# Mutations in a nanobody designed against ribonuclease HI

The starting design was a nanobody (VHH) modelled against bacterial ribonuclease HI, lying along a strand of the target and reaching a neighboring loop and helix.

Target sequence: MSTKDTTFIYCDGSSRGNPGPAAIGVSFQDNDGIEFFFLSEKIGNATNNVAEWQALHRGMEEAIKKNLQKIKFRLDSELVVKQMKGEYKVKNKDLLVFKTKCESLKSSFQQFDIQYIPREQNTRADQLANLAQDAKV

Starting nanobody: QVQLVESGGGLVQPGGRLRLSCAASGFTFDHHSMQWYRQSPGTERELVAAISGGRVYADYGDSVKGRFTISRDNAKTTVYLEMNSLKPEDTATYYCSAPNAFSGYWGRGTQVTVSS

Predicted starting complex, target first:
């Protein structure tokens, strides 16, 4: 993977209940759409919104560990995307913890972008979250 | 041209073991994540195991965790699925896959039947 290329990072958090047993799926894809890495992790009991934020946070941590410099996150959570962009205030204390963590990581990248995508365009991250949750795809 | 060719399936008794292989060609294998899906008649396809490119990171569905091991040999451009303690519910066609932003690359499948 060239460090000059943008890495596209697809994130999904899912919870079986709100709150309930939760997991994250994260897919790391290069400019050609090839997935070269992924995360599939149980995260304990969480709300849907916490799970989505955890997926973003774990994706950012792993991107830093891999020295990825130009990243574009893609999520099907409009709430997380707008909260991370500063377009929505974060009033919930649990979500604010994640916002704060993600903000502190943001400076590690040469380029950081985050984008809402429709659920139909985030199926791979959903599959990876389901792998962790023992759910069928 | 990309090719994924599965082998190693067959008939085995409950409690038995099998090792599936997936020979890959036509793409940059070392870079690509690889995975195994399975499908039983009348069910949806199930992602069973996945392994990252470059670095050895793997994860499994809960129904097979502790019993199945995914691995890869980059020199041979081959992915393996070591299956132990097989159960009748593991009976399925097993597919090797290389995911990407499109529909991914898929093998033709190999049949695993667990029956006394």
């Amino acid at each position: 993977m060239s460090t000059k290329d943008t890495t596209f990072i697809y994130c999904d958090g899912s919870s079986r209940g709100n709150p309930g047993p939760a997991a994250i799926g994260v897919s790391f894809q290069d400019n050609d759409g090839i997935e070269f890495f992924f995360l599939s992790e149980k995260i304990g009991n969480a709300t849907n919104n916490v799970a989505e934020w955890q997926a973003l946070h774990r994706g950012m941590e792993e991107a830093i560990k891999k020295n990825l410099q130009k990243i574009k996150f893609r999520l099907d959570s409009e709430l997380v995307v707008k909260q991370m962009k500063g377009e929505y205030k974060v009033k919930n204390k649990d979500l604010l913890v994640f916002k704060t963590k993600c903000e502190s990581l943001k400076s590690s990248f040469q380029q950081f972008d985050i984008q809402y995508i429709p659920r139909e365009q985030n199926t791979r991250a959903d599959q990876l979250a389901n792998l962790a949750q023992d759910a069928k795809v | 041209q990309v090719q994924l060719v599965e082998s190693g399936g067959g008939l085995v008794q409950p409690g038995g073991r099998l090792r599936l292989s997936c020979a890959a060609s036509g793409f940059t294998f070392d870079h690509h994540s690889m995975q195994w899906y399975r499908q039983s008649p009348g069910t949806e396809r199930e992602l069973v195991a996945a392994i990252s490119g470059g670095r050895v990171y793997a994860d499994y569905g809960d129904s097979v965790k502790g019993r199945f091991t995914i691995s890869r040999d980059n020199a041979k451009t081959t992915v393996y699925l070591e299956m132990n303690s097989l159960k009748p519910e593991d009976t399925a066609t097993y597919y090797c896959s290389a995911p990407n932003a499109f529909s991914g690359y898929w093998g033709r499948g190999t049949q695993v039947t667990v029956s006394s």

Residues are numbered sequentially along each chain, not by an antibody scheme. CDR1 and CDR2 followed target residues I34 to S40, with backbone hydrogen bonds to E35 and F36, while CDR3 met target G33, E35 and R124. From the framework, Y37 and L47 reached target Q127 and L131 on the helix, and D62 formed a salt bridge with target K42.

All structures and outcomes here were computed, and none was measured. Each mutant was compared with the template, meaning the best design up to that point.

## H31R+G53A+P99F+N100R

This combination was computed to be strongly favorable and became the template. In CDR1, R31 formed a salt bridge with target D32, where histidine had hydrogen-bonded to target D30. In CDR3, F99 added target Q29 to proline's packing partners, and R100 gained a hydrogen bond to the target D32 backbone. The pose shifted, moving the backbone bond of CDR2 position 53 from target F36 to E35. Arginines plausibly suited this acidic loop, but no single mutation could be credited.

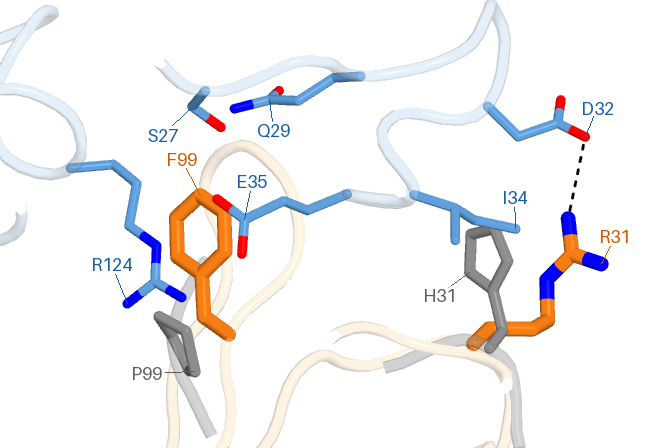
H31R and P99F near target Q29, D32, I34, E35 and R124, with the old binder laid onto the new pose (old side chains gray, new orange, target blue). The close-ups each come from a single predicted structure, whose polar contacts are dashed; the description keeps to bonds found in a majority of the models.

## R100S+F102Y

Together, these CDR3 mutations were computed to be strongly unfavorable. Serine lost arginine's hydrogen bond to the target D32 backbone, and Y102 only grazed that residue from a position with no stable contact before. Losing the long, positive side chain was a likely cause, though it was not isolated.

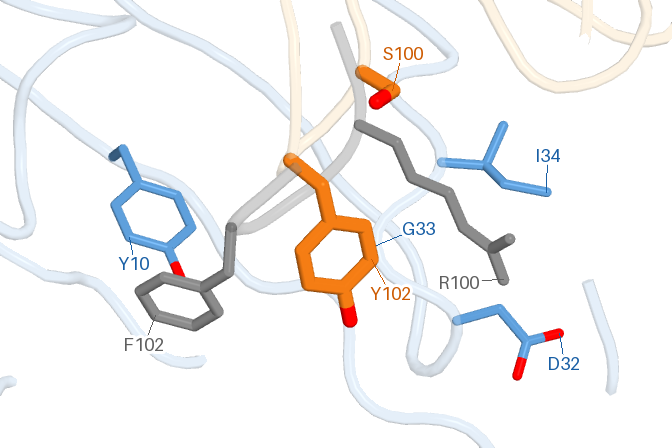
R100S and F102Y beside target Y10, D32, G33 and I34.

## F99L

F99L alone was computed to be highly unfavorable. Phenylalanine had rested against target Q29, E35 and R124, whereas the leucine mutant could not be placed reliably. This suggested that a flat ring fitted among those side chains better than a branched aliphatic group.

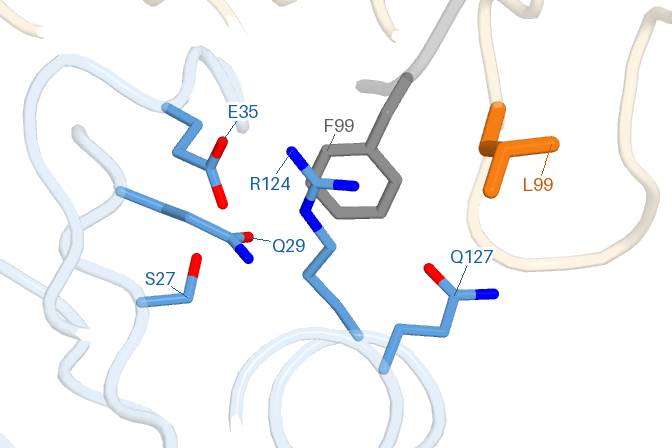
F99L laid onto the template's pose, near target Q29, E35 and R124.

## R31L+S33Y+A50P+A58H

The effect of these mutations was computed to be very unfavorable, and no dependable pose emerged. They removed the side chains that had paired with target D32 and hydrogen-bonded to target E35, and put proline where A50 had met target F38. Binder A58 had been marginal to the interface. Any of the changes could have contributed.

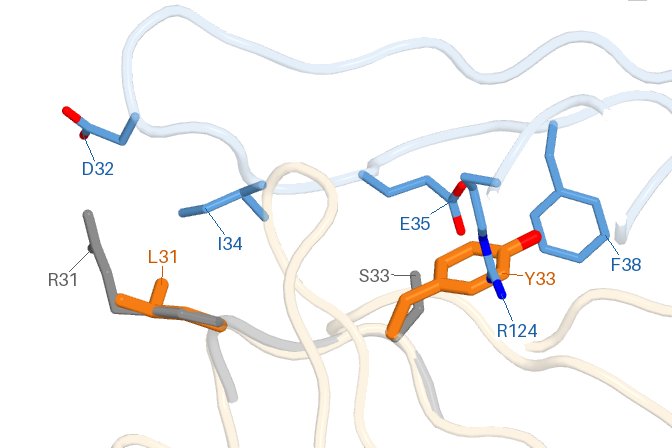
S33Y and R31L laid onto the template's pose, near target D32, I34 and E35.

## I51Y+F99S

This pair was computed to be strongly unfavorable and left the binding mode uncertain. I51 in CDR2 had only brushed target F38, so loss of the ring at 99 was the likelier explanation, consistent with F99L.

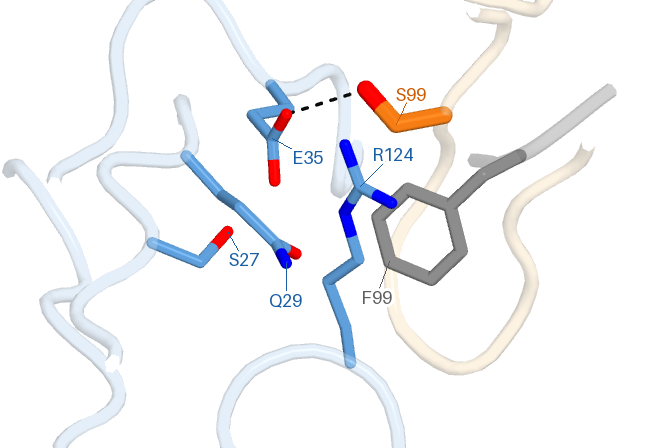
F99S with target S27, Q29, E35 and R124.

## A50W

In CDR2, A50W was computed to be unfavorable by a wide margin. Alanine had touched only target F38, while tryptophan spread across E35 to F38 and hydrogen-bonded to E35. However, the nanobody shifted, losing the A53 backbone bond to target E35, Y57 packing against target F38, and the D62 salt bridge to target K42. The bulky ring apparently made its contacts at its neighbors' expense.

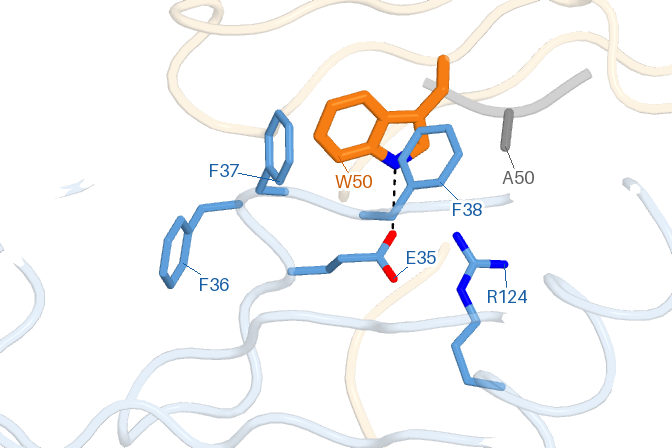
A50W with target E35, F36, F37, F38 and R124.

## S52A+A53G

These CDR2 mutations were computed to be about neutral and were not kept. A52 lay against target F36 and F38 as serine had, and G53 preserved the backbone bond to target E35. Neither the serine hydroxyl nor the methyl at 53 appeared essential.

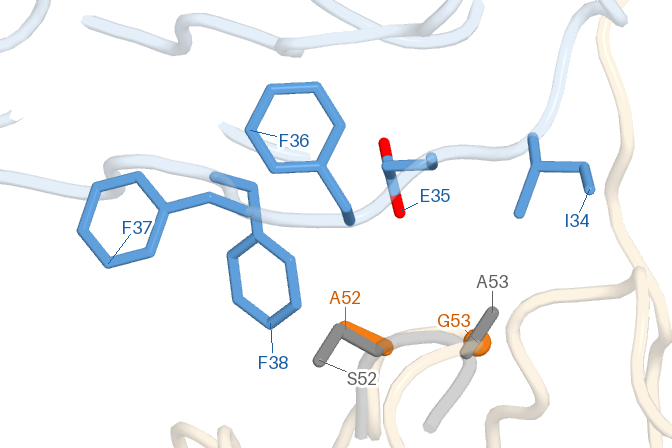
S52A and A53G along target I34 to F38.

## R100K

R100K was computed to make little difference, so arginine stayed. Lysine leaned on target I34 instead of bonding to the target D32 backbone. CDR1 gained contacts, including a salt bridge from R31 to target D30, while CDR2 lost some along the strand. These changes may have balanced, with the positive charge preserved.

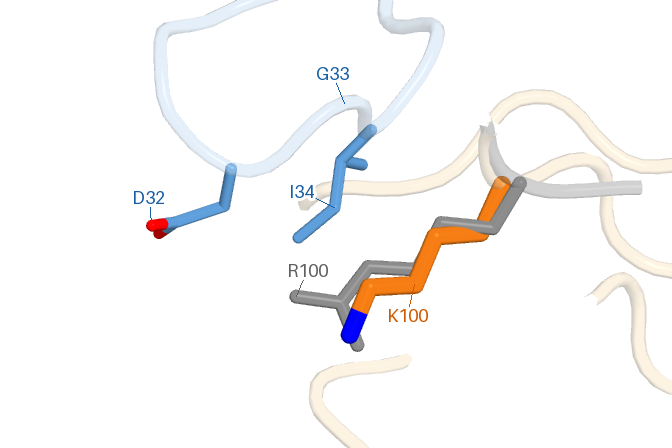
R100K beside target D32, G33 and I34.

## Y57F+F99P

This mutant was computed to be highly unfavorable and had no well-defined pose. Y57 in CDR2, which had covered target F37 and F38, lost only its hydroxyl, whereas position 99 lost its aromatic ring. The return to proline was the stronger suspect, although the two were not separated.

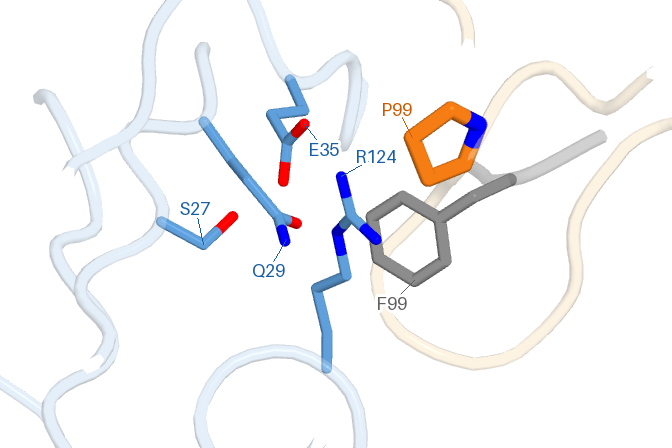
F99P with target S27, Q29, E35 and R124.

## S52T

S52T was computed to be favorable and was carried into the template. Threonine kept serine's contacts with target F36 and F38 and added F37, although binder A53 lost its backbone bond to target E35. The extra methyl group probably improved the fit against this aromatic stretch.

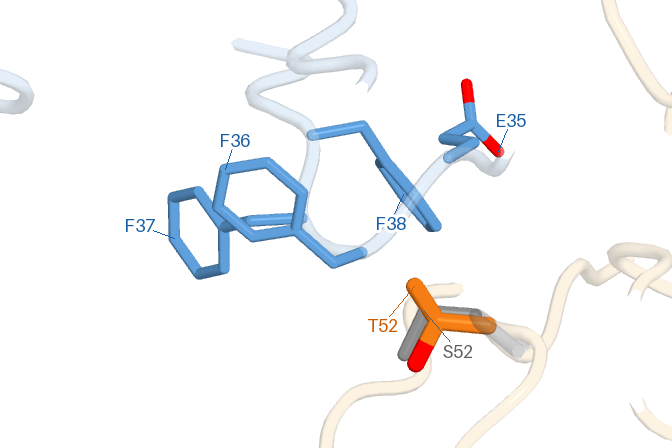
S52T with target E35, F36, F37 and F38.

## R31M+A50V+D59F+A101T

As a set, these mutations were computed to be strongly unfavorable. M31 still touched target I34 but lost the salt bridge to target D32. V50 and F59 remained against target F38, F59 also reached target S40, and T101 added hydrogen bonds to target Q29 and G33. Lost charge pairing or crowding near target F38 may have outweighed the additions.

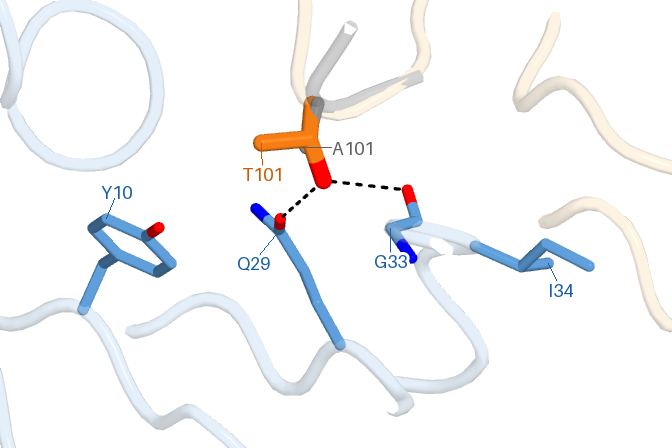
A101T with target Y10, Q29, G33 and I34.

## R55E+V56G

This CDR2 pair was computed to be favorable, giving a new template. Neither position made lasting contact with the target before or after, so direct contacts did not explain the result. Nearby, T52 gained packing against target E35, and A53 recovered its backbone bond to that residue. Glycine's flexibility or the altered charge may have let the loop settle differently.

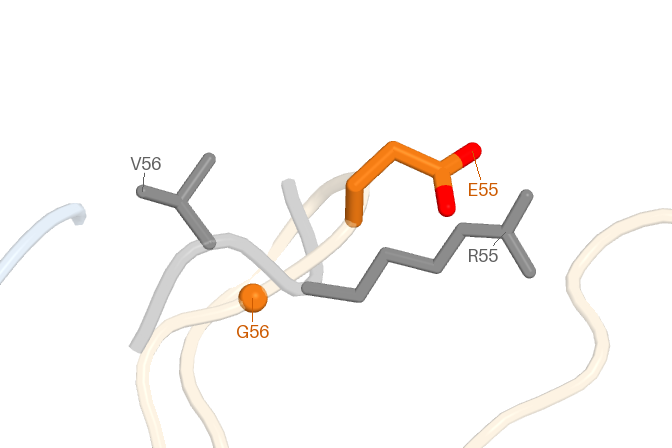
R55E and V56G, with no target residue close enough to be drawn.

## S33P+D59I

The outcome of S33P+D59I was computed to be very unfavorable, with no reliable placement of the nanobody. S33 had hydrogen-bonded to target E35, and D59 had rested on target F38. Proline cannot donate a hydrogen bond and restricts the backbone, which may have mattered, but isoleucine could also have contributed.

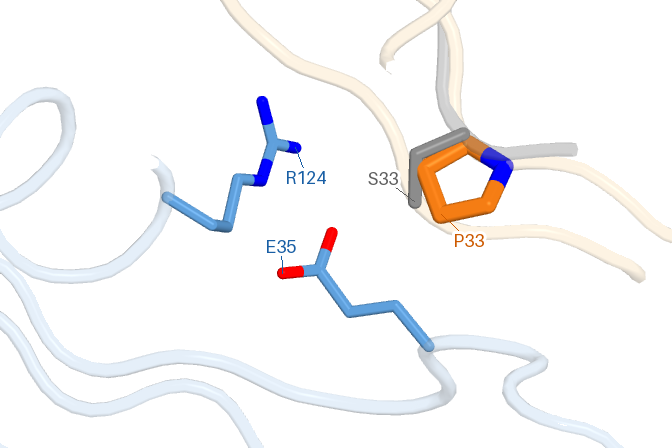
S33P laid onto the template's pose, near target E35 and R124.

## S33Y+A53R

These two mutations were computed to be strongly unfavorable, and the pose was unresolved. Both original residues were small and bonded to target E35, so there was probably too little room for one or both replacements.

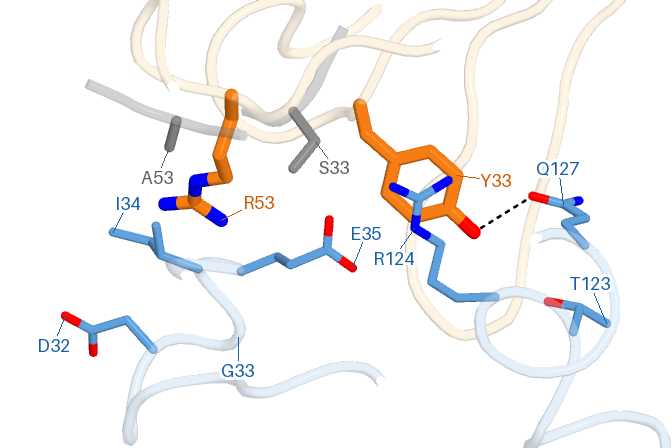
S33Y and A53R with target D32 to E35, T123, R124 and Q127.

## R31S+F99Y

R31S+F99Y was computed to be essentially neutral, leaving the template unchanged. In this template R31 only packed against target I34, and serine did likewise. Y99 stayed against target R124 and traded packing on target Q29 and E35 for a hydrogen bond to Q29. T52 also gained a bond to the target F36 backbone. The result fitted a preference for an aromatic ring at 99.

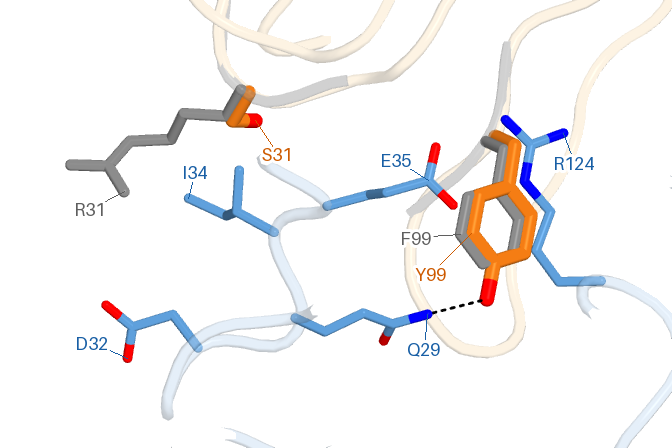
F99Y and R31S with target Q29, D32, I34, E35 and R124.

## Y57T+R100E

Combining Y57T with R100E was computed to be highly unfavorable. Threonine scarcely reached target F38, where tyrosine had covered both F37 and F38. E100 lay against target I34 without the bond to the target D32 backbone, and CDR2 lost further strand contacts as CDR1 gained some. Lost aromatic packing and repulsion from the acidic loop were both plausible causes.

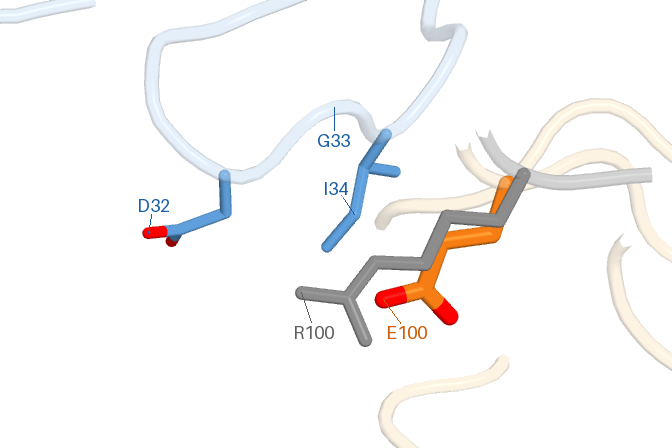
R100E beside target D32, G33 and I34.

## R31N+T52N+A53S+R100I

This mutant was computed to be strongly unfavorable and yielded no trustworthy pose. It replaced T52, which had fitted against target E35 to F38, with a more polar residue, added a hydroxyl at 53, and removed both arginines near the acidic loop. Their separate effects remained unknown.

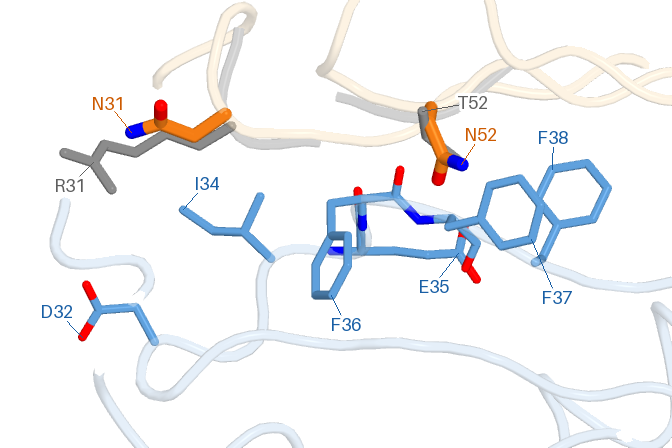
T52N and R31N laid onto the template's pose, near target D32 and I34 to F38.

## The resulting design

The best design was H31R+S52T+G53A+R55E+V56G+P99F+N100R. Relative to the start, it was computed to be strongly favorable, and its interface was predicted with confidence.

Final nanobody: QVQLVESGGGLVQPGGRLRLSCAASGFTFDRHSMQWYRQSPGTERELVAAITAGEGYADYGDSVKGRFTISRDNAKTTVYLEMNSLKPEDTATYYCSAFRAFSGYWGRGTQVTVSS

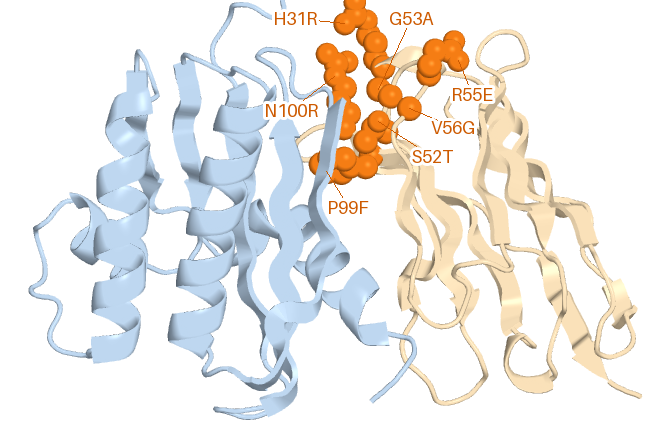
The whole final complex, with the target pale blue, the binder pale orange and side chains that differ from the start as orange spheres.

## What the predictions favored

Along the target's E35 to F38 stretch, the predictions favored small binder residues that allowed a close approach: serine at 33 to bond with target E35, alanine at 50, threonine at 52, and alanine or glycine at 53. Binder Y57 supplied a ring against target F37 and F38.

In CDR3, they favored phenylalanine or tyrosine at 99, against target Q29 and R124, and arginine or lysine at 100, beside the acidic loop. Binder A101 held a backbone bond to target G33, while position 31 in CDR1 did not appear to need a charge. Binder Q35, Y37, L47 and D62 completed the interface with the helix and target K42 but were never varied. Outside the interface, binder E55 and G56 helped as a pair.

The clearest things to avoid were tryptophan at 50 and leucine at 99, each tested alone. Combined mutations also argued, less directly, against other nonaromatic residues at 99, tyrosine or proline at 33, a short side chain at 57, and loss of the positive charge at 100.